Designing a nanobody against a Sel1 repeat protein

A histidine at the end of a helix, flanked by a leucine and an arginine-bearing loop, marked the binding site on the target, a Sel1 repeat family protein from Pseudoxanthomonas winnipegensis. All structures and binding effects described here were computed, and none is an experimental result.

Target sequence: MYDALGRELLADRPRPMCTNTMTTKLKKSVGPYERAEREMSQAKPSLEKAYSYLIEAQSNFDPRADYALATWYLHGRFVRRNVRKSIRLLKSACDGKVPEACFDIAVLYETGVGVKKNPRRAAIYYLKAALLGEKSAANEVARCLYYGIGFSKDVVQARVWRASMSK

Starting nanobody: QVQLQESGGGLVQPGGSLRLSCAASGTLFSIFRMGWYRQAPGKERELVASITYRGNTKYAESVEGRFTISRDNVKNTLYLQMNSLKPEDTAMYYCRDPGELSWGQGTQVTVSS

This is the structural model for those sequences.
């Protein structure tokens, strides 16, 4: 659901959670996703154990697991490469508010890799990522507004978006 | 299948320079955001620099102005030019896709007086 400028409404933003990124280290209860991270951080990680932890995290509706599994299917890490499954997992992770997943989908639609090229849809996913805190996406939203890609051309809003990256 | 190979680390004096390289392969790898991360002894891994498909860069505050990330999409190679190195830059350096959980072997950078 988006406003007139294509921005996603933020009514469902979690509270009391302060961060929406996978890269921010917080002291949380140790769940299966964190166990997968720990296993993969060892000198000789077991991909089988990490995969099992990711599947458990996925069954517990942790969207970070969908994002990690999407990258494994995209690259054929431990599993046979499957681009279609990777894209489905990226979409699931993006729906679960993983900003990096939204950004990756935007790039896929912009380039036409694995999906039919769709610059309008790419712009919408860049906006989703930016609203979730992915600052690199704000620059892409600014570009899309400046050239009218997926949105009506709006140079003033493009400048607002570009200025938000410097802060 | 995507493989990441970091190289270019070593021992340097304070104020010195190093250029790290990361060779990557895979048909889809070149379109995603890539980053350099580092881990000093006893510390958690941190993002040093990232670069997107369209060349948008981001730097940790501690390295901005001294380090430059770049990529060569023809060679499928990621670079980190590190100038004005300080002892606090001593760490194992890794390149990776942000979604990837695996960490390669990395390349050691040691800045010692």
């Amino acid at each position: 659901m988006y406003d007139a400028l294509g921005r996603e409404l933020l009514a469902d933003r979690p509270r009391p959670m302060c961060t929406n990124t996978m890269t921010t280290k917080l002291k949380k209860s140790v769940g299966p996703y964190e166990r997968a991270e720990r296993e993969m951080s060892q000198a000789k990680p077991s991909l089988e154990k990490a995969y099992s932890y990711l599947i458990e995290a996925q069954s517990n509706f942790d969207p970070r697991a969908d994002y990690a599994l999407a990258t494994w299917y995209l690259h054929g890490r431990f599993v046979r490469r499957n681009v279609r499954k990777s894209i489905r997992l990226l979409k699931s992770a993006c729906d679960g508010k993983v900003p990096e997943a939204c950004f990756d989908i935007a790039v896929l639609y912009e380039t036409g890799v694995g999906v039919k090229k769709n610059p309008r849809r790419a712009a919408i996913y860049y906006l989703k990522a930016a609203l979730l805190g992915e600052k690199s996406a704000a620059n892409e939203v600014a570009r899309c507004l400046y050239y009218g890609i997926g949105f009506s051309k709006d140079v003033v809003q493009a400048r607002v978006w570009r200025a938000s990256m410097s802060k | 299948q995507v493989q990441l190979q970091e190289s270019g680390g070593g021992l340097v004096q304070p104020g010195g320079s190093l250029r790290l390289s990361c060779a990557a392969s895979g048909t889809l790898f070149s379109i995603f955001r890539m980053g350099w991360y580092r881990q000093a002894p006893g510390k958690e891994r941190e993002l040093v620099a990232s670069i997107t498909y369209r060349g948008n860069t981001k730097y940790a505050e501690s390295v901005e102005g001294r380090f430059t990330i770049s990529r060569d999409n023809v060679k499928n190679t990621l670079y980190l030019q590190m100038n004005s190195l300080k002892p606090e830059d001593t760490a194992m350096y890794y390149c990776r896709d942000p979604g990837e959980l695996s960490w390669g072997q990395g390349t050691q950078v040691t800045v010692s007086s």

Residues are numbered sequentially along each chain, not by an antibody scheme. Each variant was made from the current lead, initially the starting nanobody, and compared with it.

The first swap was Arg54Tyr in CDR2, where the arginine formed salt bridges with target Glu110 and Glu140 despite lying near target Arg143. It was predicted to impair binding severely. No reliable pose emerged, so the tyrosine's contacts were unknown, but losing a positive charge beside these glutamates was a plausible cause.

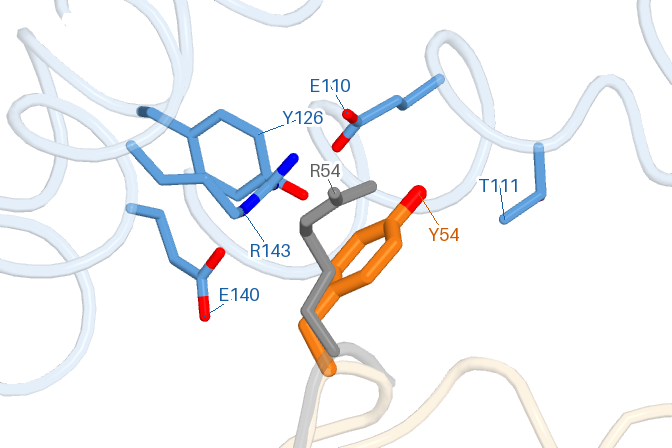
Arg54Tyr near target Glu110, Glu140 and Arg143, with the old side chain gray, the new one orange and target residues blue. Dashes in these pictures mark polar contacts in a single prediction; only those that persist from model to model count as bonds in the text.

Phe32Tyr added a hydroxyl to a CDR1 ring that rested against target Leu74, Asp104 and Leu108. This variant came out behind in the prediction. The pose shifted, with the tyrosine touching target Leu74 and hydrogen bonding to His75, the helix-end histidine. Accommodating a polar tip probably cost more than the bond returned.

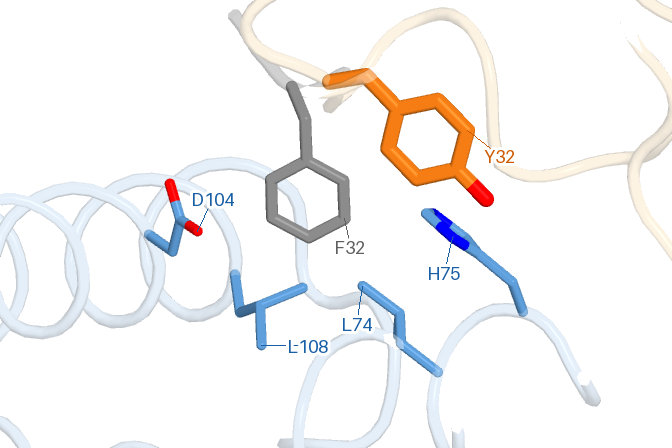
Phe32Tyr with target Leu74, His75, Asp104 and Leu108.

Thr27Leu/Leu101Phe changed a CDR1 threonine without steady target contact and a CDR3 leucine nestled among target Ala36, Met40, Leu54 and Ala68. Together the swaps were predicted to diminish binding. Leu27 only grazed target Arg81, while Phe101 kept the leucine's partners and added target Tyr33 and Glu37. Elsewhere, binder Asn56 lost its packing against target Asn139. The larger ring may have nudged the binder, but neither swap could be blamed alone.

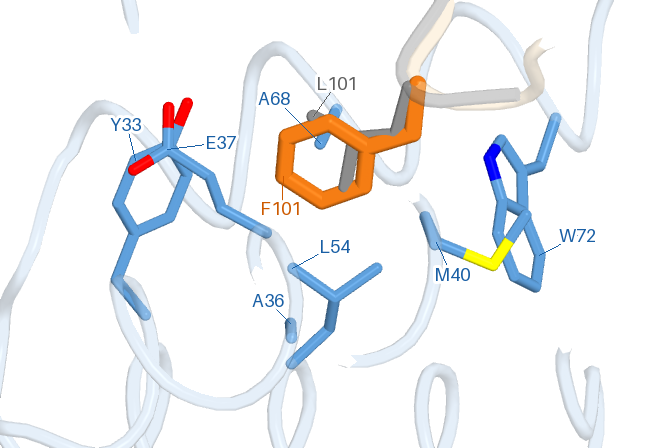
Leu101Phe among target Tyr33, Ala36, Glu37, Met40, Leu54 and Ala68.

In CDR3, Gly99Val replaced a glycine whose backbone hydrogen bonded to target Thr71. The swap was predicted to be strongly deleterious. Valine met target Tyr67, but the bond to Thr71 disappeared, as did a backbone hydrogen bond from binder Val2 to target Arg77. A branched side chain may have distorted the loop.

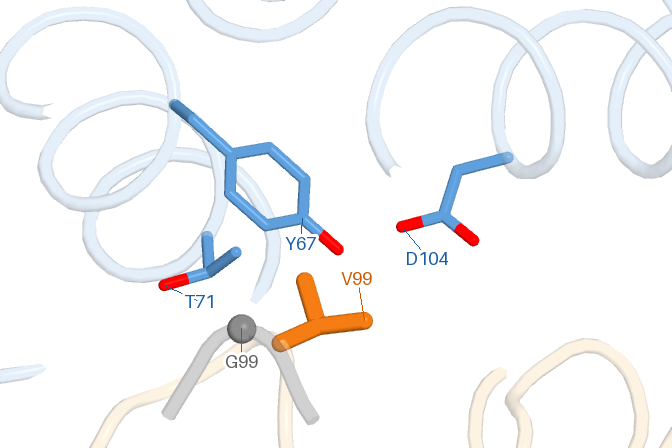
Gly99Val beside target Tyr67, Thr71 and Asp104.

Gly99Met put a longer, unbranched side chain at the same position beside target Thr71. It came out far behind in the prediction. Methionine touched target Tyr67, Thr71 and Asp104, yet the same backbone bonds vanished. With such different shapes faring alike, the loop probably depended on glycine's small size or backbone freedom.

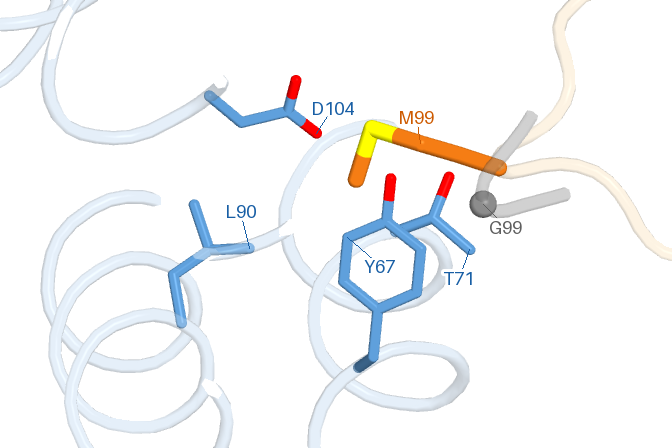
Gly99Met beside target Tyr67, Thr71, Leu90 and Asp104.

Tyr53His/Glu100Ser altered a CDR2 tyrosine lying against target Val107 and Thr111, and a CDR3 glutamate salt-bridged to target Arg77. The pair was predicted to boost binding greatly, and this variant became the current lead. His53 contacted target Phe103 and Val107 and hydrogen bonded to target Glu110 and Tyr126, while Ser100 made a backbone hydrogen bond with target Trp72. The smaller residues may have allowed better polar pairing, although this variant could not separate their contributions.

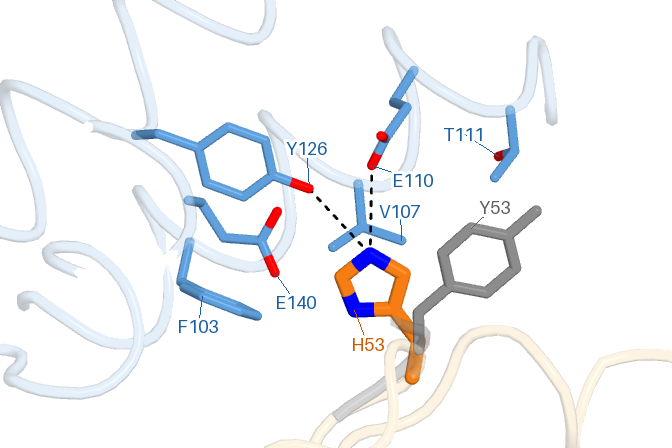
Tyr53His with target Phe103, Val107, Glu110, Thr111 and Tyr126.

Ser100Leu then replaced the serine whose backbone bonded to target Trp72. It was predicted to impair binding. Leucine kept that bond and added contact with target Thr71 and His75, so the contacts did not explain the loss. Bulk may simply have suited this part of the loop poorly.

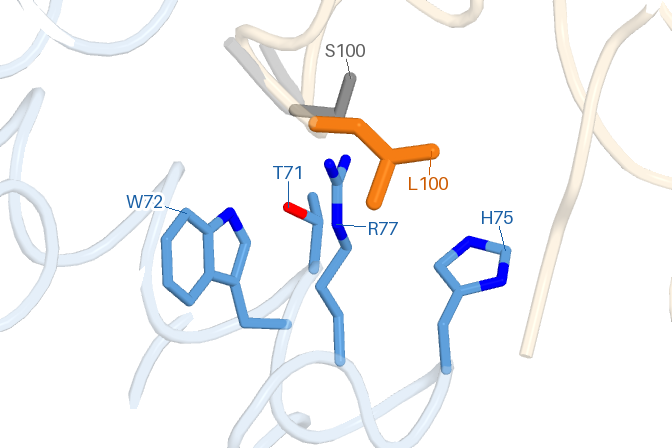
Ser100Leu near target Thr71, Trp72 and His75.

Arg33Thr shortened a CDR1 residue that lay along target Glu100 and Phe103 and formed a salt bridge with target Glu134. The swap was predicted to be neutral and was not kept. Threonine merely brushed Phe103, suggesting that the arginine's contacts brought little net gain, perhaps because pairing charges means stripping water from them.

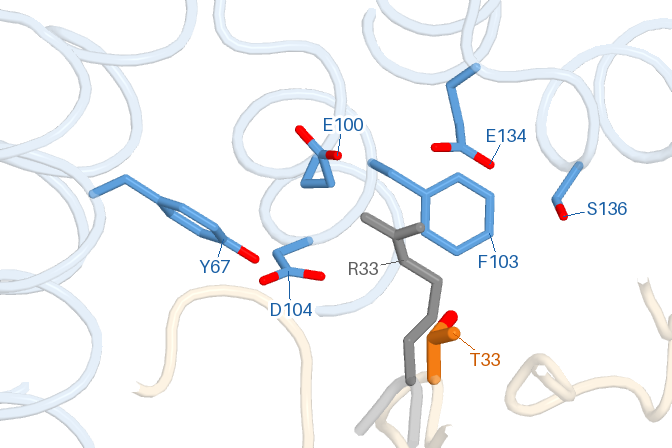
Arg33Thr with target Glu100, Phe103 and Glu134.

His53Arg exchanged the CDR2 histidine that hydrogen bonded to target Glu110 and Tyr126. The variant came out about level in the prediction, and histidine stayed. Arginine formed a salt bridge with Glu110 and touched target Thr111, while binder Ser100 lost its bond to target Trp72. Gains and losses across the interface apparently cancelled.

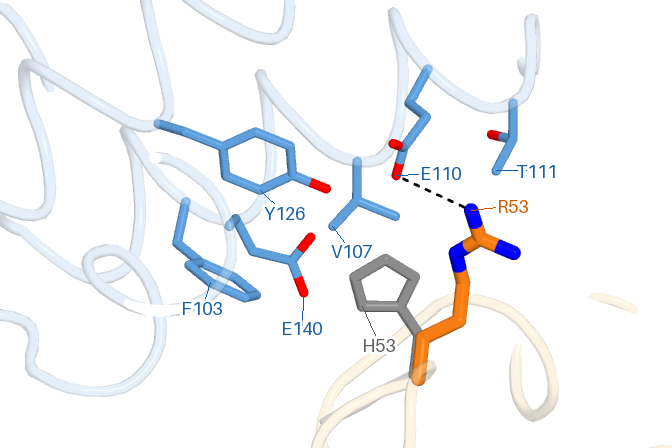
His53Arg with target Phe103, Val107, Glu110, Thr111 and Tyr126.

Arg54Phe revisited the CDR2 arginine paired with target Glu110 and Glu140. It was predicted to diminish binding sharply. The ring touched these glutamates without balancing their charge, and binder His53 lost its hydrogen bond to Glu110. Together with the tyrosine result, this suggested that the acidic patch called for a cation.

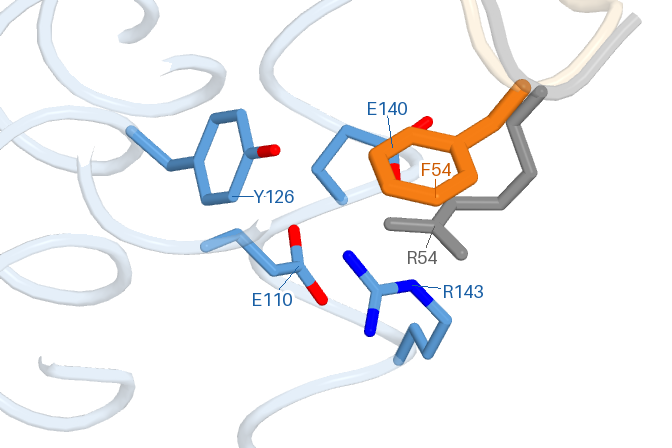
Arg54Phe near target Glu110, Glu140 and Arg143.

Phe32Leu removed the CDR1 ring, which in the current lead sat against target Leu74 and His75. This swap was predicted to improve binding and was carried forward. Leu32 touched only His75, but binder Leu28 now reached that histidine too, and binder Arg33 gained a hydrogen bond to target Tyr67. Although some contacts elsewhere were lost, a smaller nonpolar residue may have let CDR1 settle more comfortably.

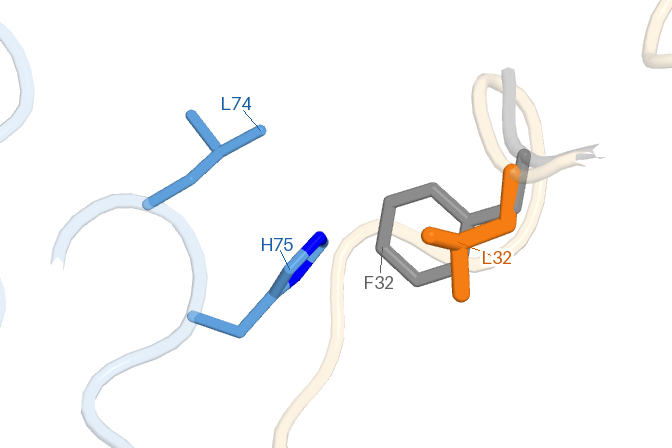
Phe32Leu beside target Leu74 and His75.

Thr57Ala trimmed a CDR2 residue that had no lasting contact with the target. Predicted to be neutral, it was not adopted. Alanine likewise found no partner, and the loss of a hydrogen bond between binder Asn56 and target Asn139 seemed to matter little.

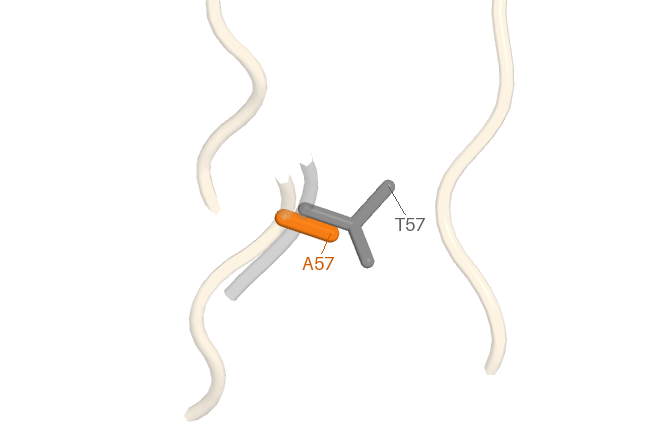
Thr57Ala, with no target residue close enough to be drawn.

Ser100Glu restored the original CDR3 glutamate in place of the serine bonded to target Trp72. The variant came out behind in the prediction. The salt bridge to target Arg77 returned, but the backbone bond was lost, along with contacts including that between binder Ile31 and target Val107. This reversal isolated position 100 and suggested that serine had contributed to the earlier paired gain.

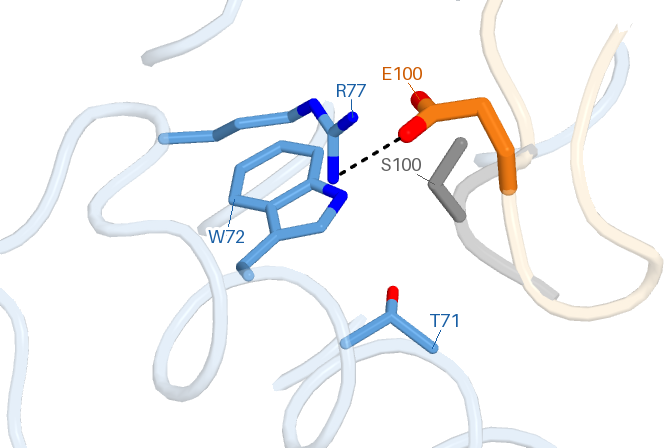
Ser100Glu near target Thr71, Trp72 and Arg77.

Leu101Lys changed the CDR3 leucine, then surrounded by target Tyr33, Glu37, Met40 and Ala68. It was predicted to be highly deleterious. The binder moved, lysine lay against target Leu47 instead, and binder Ser100, Ser102 and Trp103 all lost contacts. The largely nonpolar pocket probably could not accommodate a buried charge.

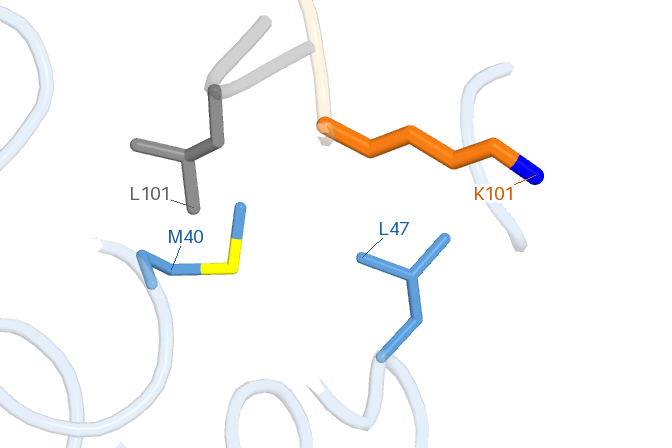
Leu101Lys with target Met40 and Leu47, the old binder laid onto the new pose.

Thr27Tyr enlarged a CDR1 residue that only skimmed target His75. The swap was predicted to be beneficial, making this variant the current lead. Tyrosine lay against His75 and hydrogen bonded to target Arg77, so its ring and hydroxyl likely engaged a surface that threonine had been too short to use.

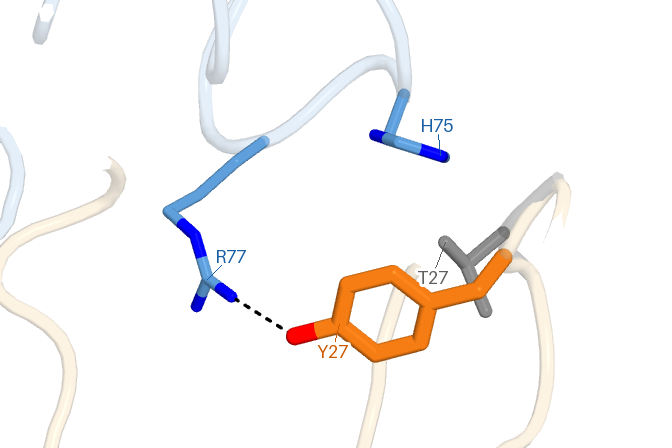
Thr27Tyr beside target His75 and Arg77.

The best design overall carried Thr27Tyr/Phe32Leu/Tyr53His/Glu100Ser. It came out far ahead of the starting nanobody in the prediction, with a confidently modelled interface.

Final nanobody: QVQLQESGGGLVQPGGSLRLSCAASGYLFSILRMGWYRQAPGKERELVASITHRGNTKYAESVEGRFTISRDNVKNTLYLQMNSLKPEDTAMYYCRDPGSLSWGQGTQVTVSS

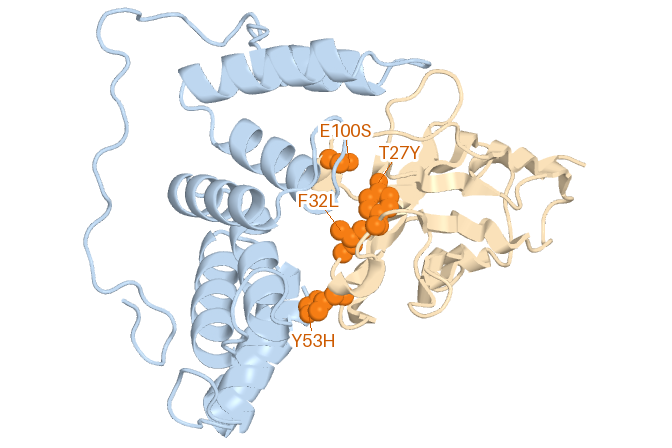
The final complex, with the target pale blue, the binder pale orange and side chains that differ from the start as orange spheres.

For this target, the predictions favored a binder anchored by Arg54 against the target's Glu110 and Glu140, by nonpolar Leu101 in the pocket around target Met40, and by Gly99 leaving CDR3 unencumbered. Around target His75, they preferred tyrosine at binder position 27 and leucine over either aromatic residue tried at 32. Small serine suited binder position 100, while histidine and arginine, each able to pair with target Glu110, served about equally at 53. Binder positions 33 and 57 tolerated smaller residues. The predictions argued against aromatic rings at 54, side chains at 99, leucine or glutamate at 100 and lysine at 101, even where such swaps created new contacts.